Interviewer: The target is a DUF427 domain-containing protein from leotiomyceta: MPHVTATFNGKVIAEAEKWEYVEGNIYFPPDSVDQSVLSKSRLTTSCPWKGMASYYNINVDGKEAQDAAWYYPEPLTDKAAPIKDHVAFCR

The starting binder is a nanobody: QVQLQESGGGLVQAGGSLRLSCAASGSVLAGDPMGWYRQAPGKQREFVAISRDGKTDPAGSVKGRFTISRDNAKNTVYLQMNSLEPEDTAVYYCNVEVFIIHYWGQGTQVTVSA

A model of the two together, with the target as the first chain:
């Protein structure tokens, strides 16, 4: 069965058989993400059609990546509604 | 996005050979690892072999019997499996790693009969 995972510092931090793909990024459903390795960042960014993105830092076994994931809690347009609360990871 | 298509699996007698292929659609760079994992019933998925940027790295359990090769022009990776044993029976999955994201194919069944 096709699926996608995200891995950080040797740990699988997200795994999904269904996801959204928008502008070259995999958006993981919120229930497919290991929330225990995420902490909220103060960073926000704005997209004209997706809305305001909020960011997470990732920490696994003492290794940290700042602003390494993002999500849209309040999508701005109906086109963006499918990615509400989905988590994408920075490159 | 990357999609993967494995092929080449099947039923083979012990001592035989098979060649698996995995074609990737989408943008995959020579530096993006492509490789093979396998999963036998009731066991965890295990690493088999990986190719990145002209280098290859087979798992110790298959070193000398399995050879991975890659055609970057076709975004295709191959696994030549020789001297197959019943313990090699598993679903073989192609994997592509783009940054932290791993794409996994549907898998191709390899069954090695005694």
């Amino acid at each position: 069965m096709p699926h996608v995972t995200a891995t950080f510092n040797g740990k699988v931090i997200a795994e999904a058989e269904k996801w959204e793909y928008v502008e070259g990024n995999i958006y993981f459903p919120p229930d497919s993400v290991d929330q225990s390795v995420l902490s909220k960042s103060r960073l926000t960014t704005s997209c004209p059609w997706k809305g305001m993105a909020s960011y997470y830092n990732i920490n696994v076994d003492g290794k940290e990546a700042q602003d390494a994931a993002w999500y849209y809690p309040e999508p701005l347009t109906d086109k963006a509604a499918p990615i509400k609360d989905h988590v994408a990871f920075c490159r | 996005q990357v999609q993967l298509q494995e092929s080449g699996g099947g039923l083979v007698q012990a001592g035989g050979s098979l060649r698996l292929s995995c074609a990737a659609s989408g943008s995959v760079l020579a530096g993006d690892p492509m490789g093979w994992y396998r999963q036998a019933p009731g066991k965890q998925r295990e690493f088999v072999a990986i190719s990145r940027d002209g280098k290859t790295d087979p798992a110790g359990s298959v070193k000398g019997r399995f050879t991975i090769s890659r055609d970057n022009a076709k975004n295709t990776v191959y696994l030549q499996m020789n001297s197959l044993e019943p313990e090699d029976t598993a679903v073989y999955y192609c994997n592509v790693e783009v940054f932290i994201i791993h794409y996994w194919g549907q898998g191709t069944q390899v069954t090695v009969s005694a």

Where do they meet?

Designer: Numbering each chain sequentially, without an antibody scheme, the binder's CDR3 runs alongside a target strand. Binder Ile100, His102 and framework Trp104 form backbone hydrogen bonds with target Thr7, Thr5 and His3. Nearby binder side chains rest against the target's Val4, Ala6, Ile26, Phe28, Phe89 and Arg91, while binder Gln1 reaches target Trp19 and Tyr21. All structures and changes in binding here come from computation, not measurement.

Interviewer: What's the verdict on the first candidate, I101V/H102R?

Designer: Very unfavourable, with much weaker predicted binding. Binder Ile101 originally sits against target Ala6 and Phe28, and His102 pairs with the target strand. Valine offers less hydrophobic surface and arginine adds a long, charged chain, but the candidate cannot be placed reliably, so the cause is uncertain. The starting sequence remains the working design.

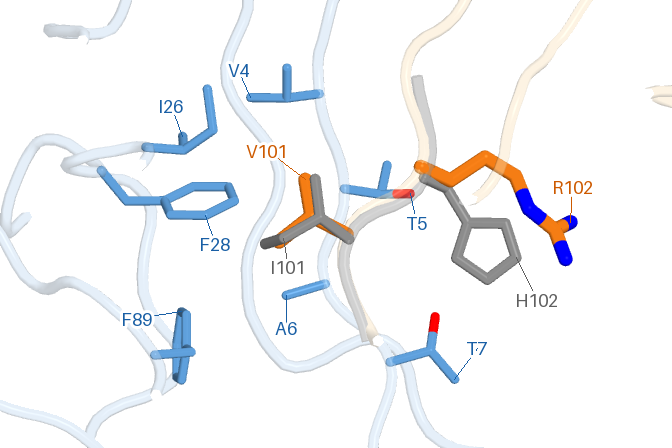
I101V/H102R near target Thr5, Ala6 and Phe28, with old side chains in gray, new ones in orange and target residues in blue. Throughout, dashed lines are the polar contacts of just the one model drawn; the description keeps to bonds found in a majority of the models.

Interviewer: Does D53N/V98I strengthen or weaken the complex?

Designer: It's predicted to strengthen it, and becomes the working design. Neither position holds a lasting contact with the target, before or after. Binder Ile100 does gain packing against target Ala6, so the replacements may help indirectly, perhaps by adjusting how CDR3 sits.

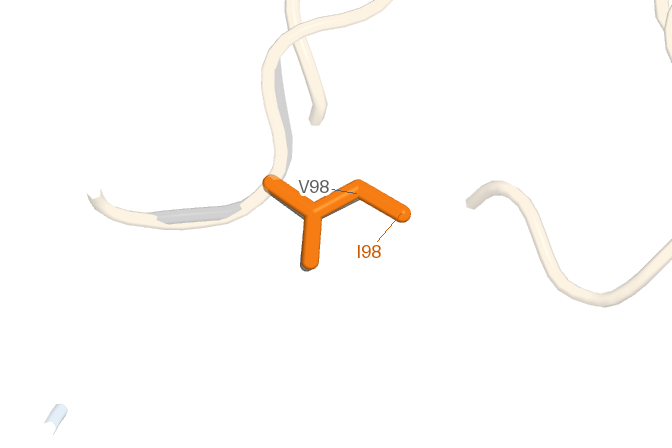
V98I, with no target residue close enough to draw.

Interviewer: How would you characterise the impact of F99G/H102S on the bound state?

Designer: The modelled bound state is stabilised, and both CDR3 replacements carry forward. Binder Gly99 gives up phenylalanine's contact with target Arg91, and Ile100 leaves target Ala6. Binder Ser102 keeps the backbone bond to target Thr5. Those contacts don't explain a gain, though glycine's flexibility might ease the turn into the paired strand.

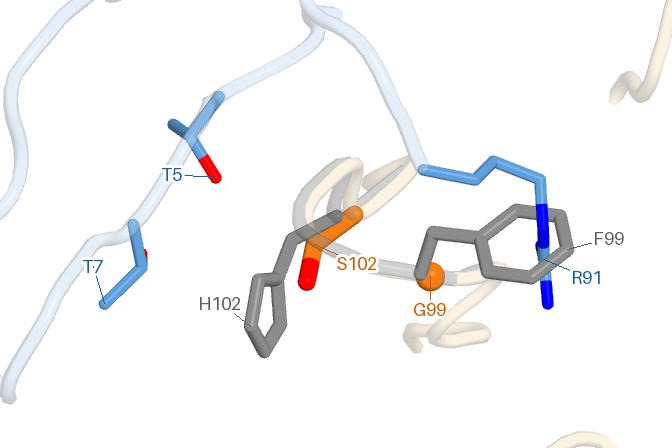
F99G/H102S beside target Thr5, Thr7 and Arg91.

Interviewer: How would you describe the impact of A30D/Y103I on binding?

Designer: Negative, most likely, so the working design stands. Binder Ile103 covers target Val4 and Ile26 as tyrosine did, and position 30 in CDR1 stays off the target. Binder Ile101 shifts from target Ala6 to Ile26, while Ile100 regains Ala6. Nothing there clearly accounts for the decline.

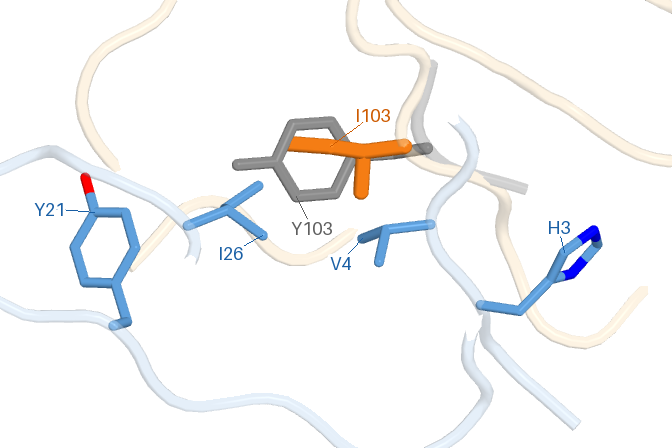
Y103I among target His3, Val4, Tyr21 and Ile26.

Interviewer: Should G31Y/P33G/Y103I be avoided?

Designer: No, it boosts predicted binding and becomes the working design. This time binder Ile103 reaches target Pro2 as well as Val4 and Ile26, a nonpolar patch suited to a branched hydrocarbon. Binder Val2 and Val28 take over from Gln1 against target Tyr21, with Val28 adding a backbone hydrogen bond, although other packing on target Pro2 and Ala6 is lost. Positions 31 and 33 make no stable contact themselves, so they may be reshaping CDR1.

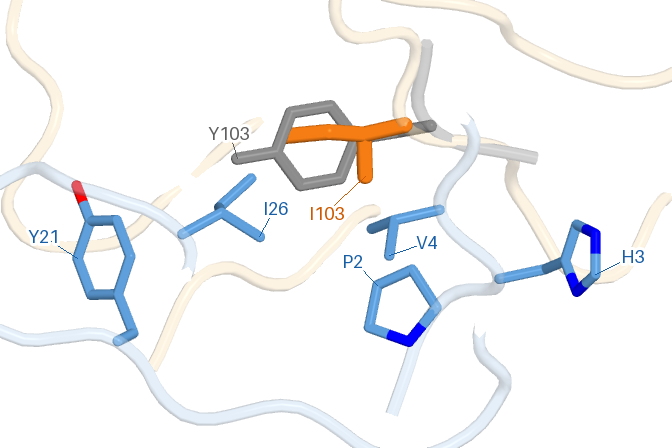
Y103I with target Pro2, Val4, Tyr21 and Ile26.

Interviewer: What's the verdict on I98E/I100L/I101D?

Designer: Strongly unfavourable in the predictions, and it's dropped. In the working design, binder Ile98 now leans on target Arg91, Ile100 on Ala6 and Phe89, and Ile101 on Ile26, Phe28 and Phe89. The candidate has no trustworthy bound arrangement. Burying aspartate among those hydrophobic residues would plausibly be costly, since it must shed water without gaining a charged partner, but it isn't tested alone.

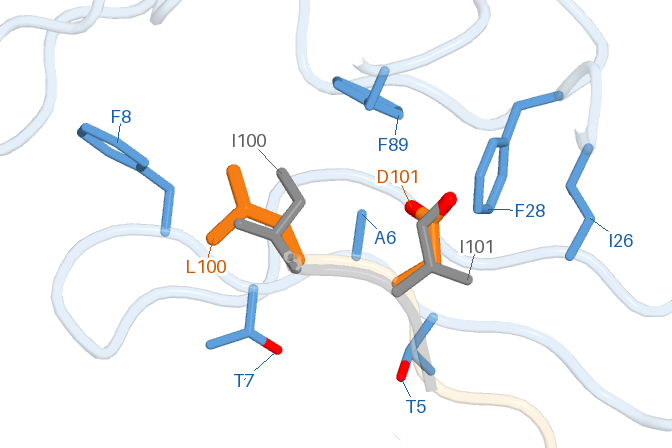
I100L/I101D laid onto the earlier design's pose, near target Ala6, Ile26, Phe28 and Phe89.

Interviewer: Does V28W/I100Q strengthen or weaken the complex?

Designer: Weakens it, by prediction. Binder Gln100 keeps the backbone pairing with target Thr7 and hydrogen-bonds to the backbone of target Cys90, but loses the packing on Ala6 and Phe89. Binder Trp28 only grazes target Tyr21, where valine both packed and bonded. The new polar contact apparently can't repay those losses, and neither replacement stays.

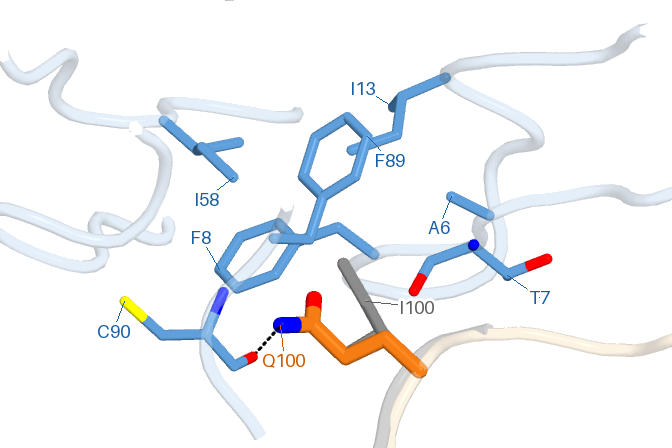
I100Q near target Ala6, Thr7, Phe89 and Cys90.

Interviewer: What does I100T/S102I do to the bound state?

Designer: It's greatly destabilised in the model, so the pair is discarded. Both positions keep their backbone bonds to the target strand, but the smaller, more polar binder Thr100 no longer covers target Ala6 and Phe89. Binder Val2 also leaves target Tyr21, and Val28 loses its hydrogen bond there. Strand pairing alone seems insufficient without the packing around it.

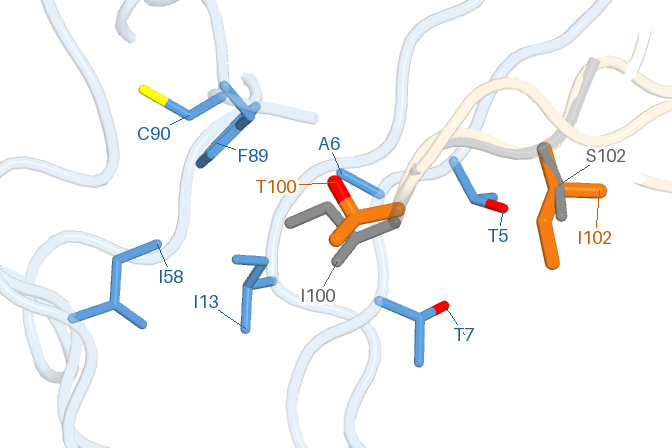
I100T/S102I alongside target Thr5, Ala6, Thr7 and Phe89.

Interviewer: How would you describe the impact of A30P/D32S?

Designer: Probably negative for binding, and the working design is unchanged. Binder Asp32 in CDR1 forms a salt bridge with target Arg91, which neutral serine cannot replace, and Pro30 loses alanine's faint touch on that arginine. Binder Ile98 comes off it too, and contacts with target Tyr21 and Pro2 slip. Binder Gln1 gains bonds to target Trp19, apparently without compensating.

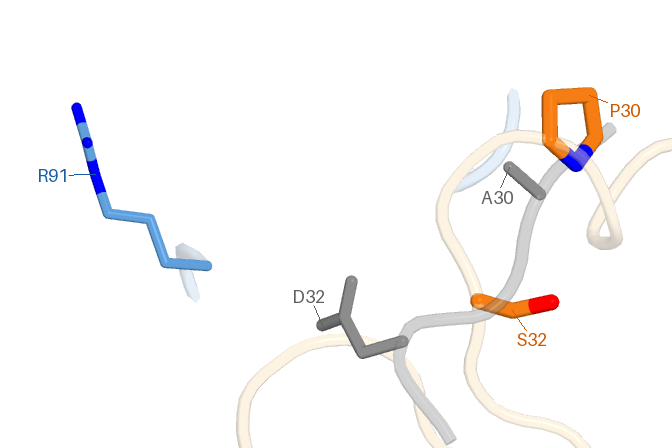
A30P/D32S near target Arg91.

Interviewer: Should S27D/D32G/I103L be avoided?

Designer: As a set, yes; predicted binding drops. Binder Gly32 forfeits the salt bridge to target Arg91. Binder Leu103 retains target Val4 but misses Pro2 and Ile26, suggesting that where a side chain branches matters here. Binder Asp27 hydrogen-bonds to target Tyr21 where serine packed, while Val28 loses its hold on that tyrosine. Any of these losses could contribute.

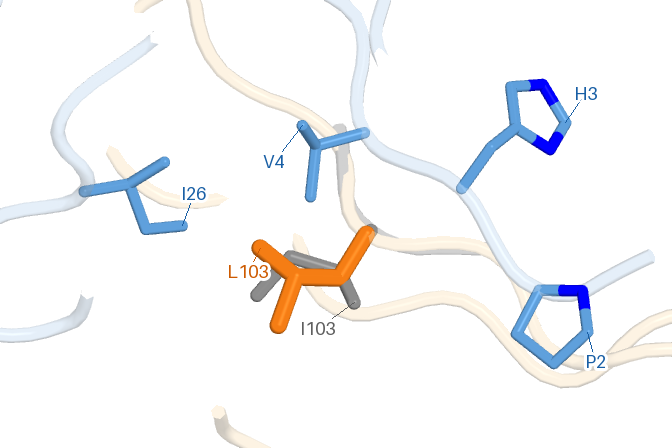
I103L beside target Pro2, His3, Val4 and Ile26.

Interviewer: What's the verdict on I100Y/S102W?

Designer: Highly unfavourable, with far weaker computed binding, so it goes no further. The backbone pairing survives, and binder Tyr100 keeps target Phe89 while trading Ala6 for Phe8 and Ile58. But binder Ile101 moves off target Ile26, and Val28 off Tyr21. The large rings may push the binder out of its earlier fit.

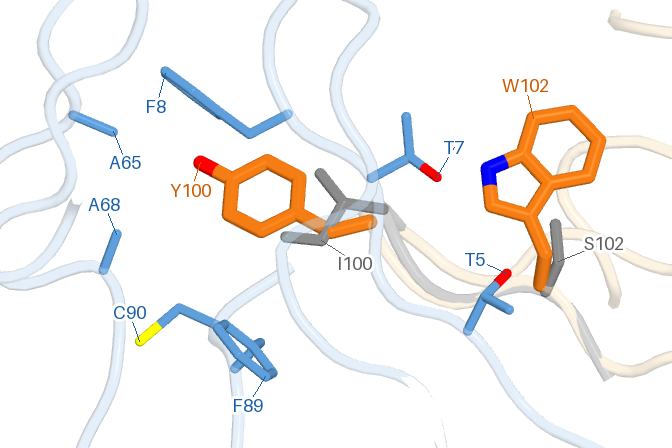
I100Y/S102W near target Thr5, Thr7, Phe8 and Phe89.

Interviewer: Does S27Y/I98E/I103S strengthen or weaken the complex?

Designer: It's expected to weaken it substantially, and is set aside. Binder Glu98 makes a salt bridge with target Arg91, but Asp32 loses its own, so the charge pairing merely moves. Small, polar binder Ser103 hardly reaches the Val4 and Ile26 patch that isoleucine covered on the target, a likely cost. Binder Tyr27 rests on target Tyr21 as serine did, while Val28 detaches.

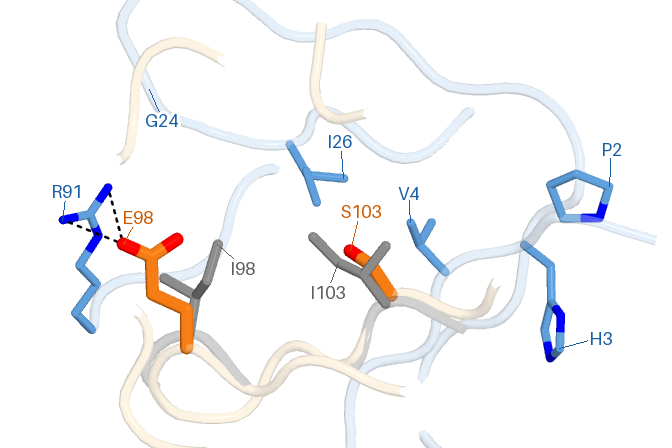
I98E/I103S with target Pro2, Val4, Ile26 and Arg91.

Interviewer: How does Y31G/N53D/I98V affect the bound state?

Designer: It's predicted to destabilise it, so these reversions to starting residues aren't kept. Binder Val98, shorter than isoleucine, only brushes target Arg91. Positions 31 and 53 have no persistent target contact either way, yet binder Val28 leaves target Tyr21 and Ile103 leaves Pro2. That fits an indirect role in positioning the loops, without showing which residue matters most.

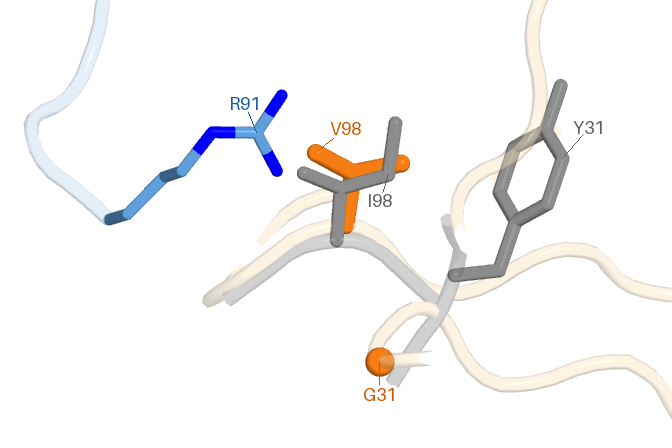
Y31G/I98V near target Arg91.

Interviewer: And the impact of Y31W/I100S on binding?

Designer: Negative, most likely; the working design holds. Binder Ser100 still pairs with target Thr7 but abandons Ala6 and Phe89, like glutamine and threonine before it. Binder Trp31 finds no more lasting contact than tyrosine did. The salt bridge to target Arg91 and binder Val28's packing on target Tyr21 also disappear, so position 100 may not be the whole explanation.

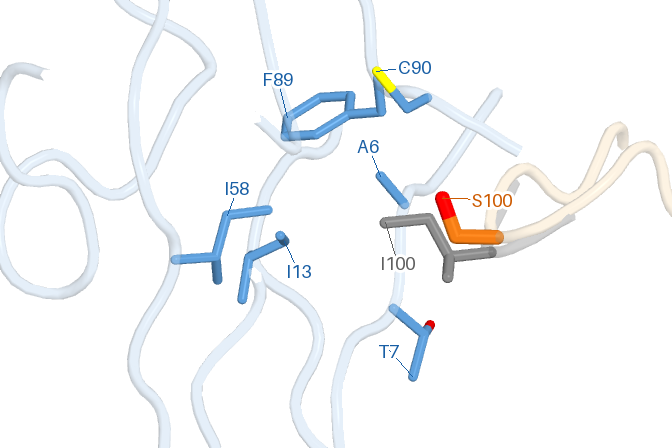
I100S near target Ala6, Thr7 and Phe89.

Interviewer: Should S102H/I103Y be avoided?

Designer: Yes, restoring these starting residues lowers predicted binding. Binder His102 keeps the backbone bond to target Thr5, and Tyr103 covers target Val4 and Ile26 but not Pro2. Binder Gln1 returns to target Tyr21 as Val2 and Val28 withdraw. The smaller pair may leave room for CDR1 to approach that tyrosine.

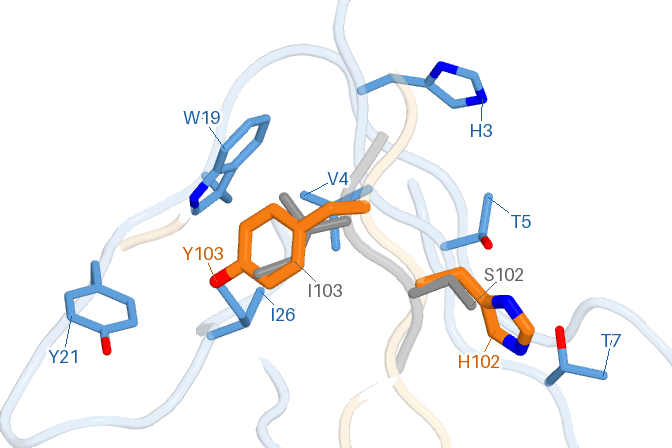
S102H/I103Y with target Val4, Thr5, Tyr21 and Ile26.

Interviewer: What's the verdict on S27V/V28L?

Designer: Favourable: predicted binding improves, and this becomes the working design. Previously binder Ser27 and Val28 both packed against target Tyr21, with Val28 supplying a backbone hydrogen bond. Now binder Val27 and Leu29 make backbone bonds to it, while Leu28 is only in glancing contact. CDR1 seems to present its backbone better to the tyrosine, whose hydroxyl can donate or accept hydrogen bonds.

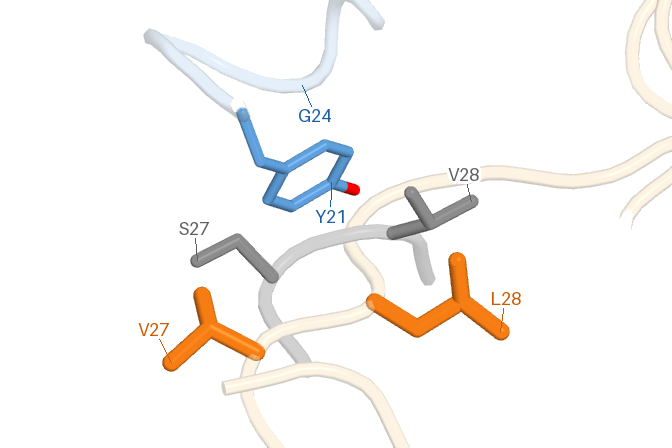
S27V/V28L beside target Tyr21 and Gly24.

Interviewer: Does L28I/L29P/Y31F strengthen or weaken the complex?

Designer: Weakens it in the model, so it isn't adopted. Binder Leu29 bonds to target Tyr21 and lies against Glu23 and Gly24, and proline loses all of that. Proline restricts the backbone and lacks an amide hydrogen, either of which could matter. Binder Ile28 drifts clear of the target, while Phe31, like tyrosine, just skims target Arg91.

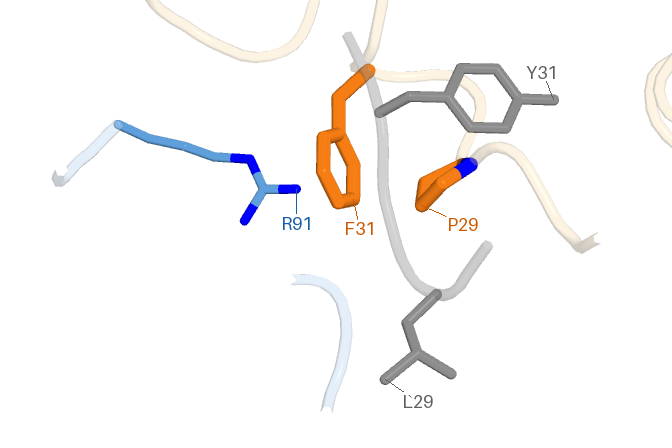
L29P/Y31F near target Arg91, with the old binder laid onto the new pose.

Interviewer: How would you characterise the impact of R52K/E97Q on the bound state?

Designer: The computed bound state is essentially unaltered, and the working design stays. Neither position, in CDR2 and CDR3 respectively, engages the target consistently before or after. Binder Asp32 does lose its salt bridge to target Arg91, which suggests that this bridge isn't indispensable.

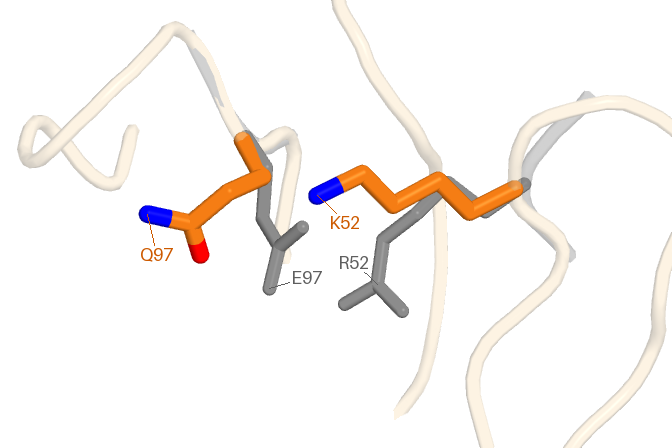
R52K/E97Q, with no target residue near enough to show.

Interviewer: How would you describe the impact of A30D/D57Y on binding?

Designer: Positive, most likely, and both replacements are kept. Binder Asp30 loses alanine's slight touch on target Arg91, and position 57 in CDR2 stays off the target. A backbone bond to target Tyr21 passes from binder Leu29 to Leu28, which doesn't obviously explain the gain. A30D also appears in an earlier, poorer candidate, so its own contribution is unresolved.

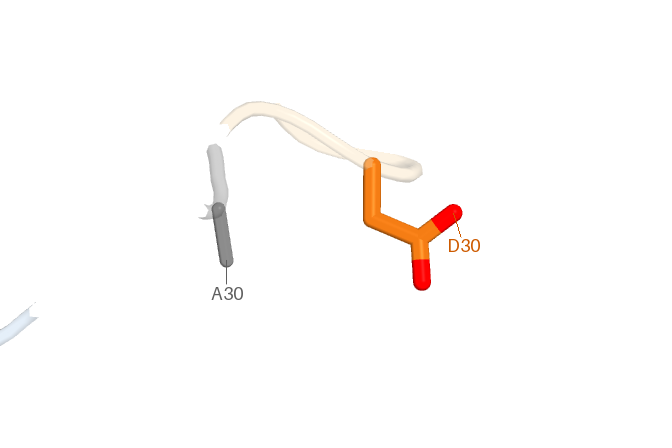
A30D, with the old binder laid onto the new pose and no target residue close enough to draw.

Interviewer: Which design is best overall?

Designer: That last candidate, which has a confidently modelled interface and is predicted to bind far better than the start. It carries S27V/V28L/A30D/G31Y/P33G/D53N/D57Y/V98I/F99G/H102S/Y103I.

Its sequence is: QVQLQESGGGLVQAGGSLRLSCAASGVLLDYDGMGWYRQAPGKQREFVAISRNGKTYPAGSVKGRFTISRDNAKNTVYLQMNSLEPEDTAVYYCNVEIGIISIWGQGTQVTVSA

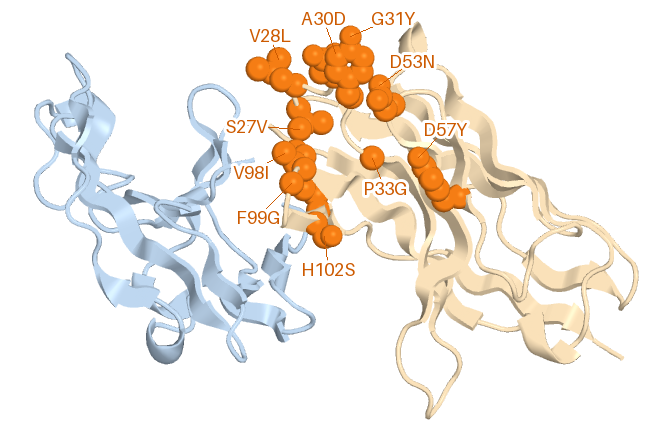
The whole final complex, with the target pale blue, the binder pale orange and side chains that differ from the start as orange spheres.

Interviewer: So what does this target want from a binder?

Designer: The predictions favour a strand paired through binder positions 100, 102 and 104 with target Thr7, Thr5 and His3, supported by hydrophobic packing. They favour isoleucine at 100 against target Ala6 and Phe89, at 101 against Ile26, Phe28 and Phe89, and at 103 against Pro2, Val4 and Ile26, with a small serine at 102.

Around that core, they favour binder Val2 against target Trp19 and Tyr21, and a CDR1 that packs on Tyr21 and bonds to it through the backbone, as binder Val27 and Leu28 do. At target Arg91, they favour binder Ile98, with Asp32 as a possibly dispensable charged partner.

Since the replacements all come in groups, individual effects are inferred. With that caution, the predictions argue against polar or charged side chains at binder positions 100, 101 and 103, bulky ones at 100 and 102, and proline at 29 or 30.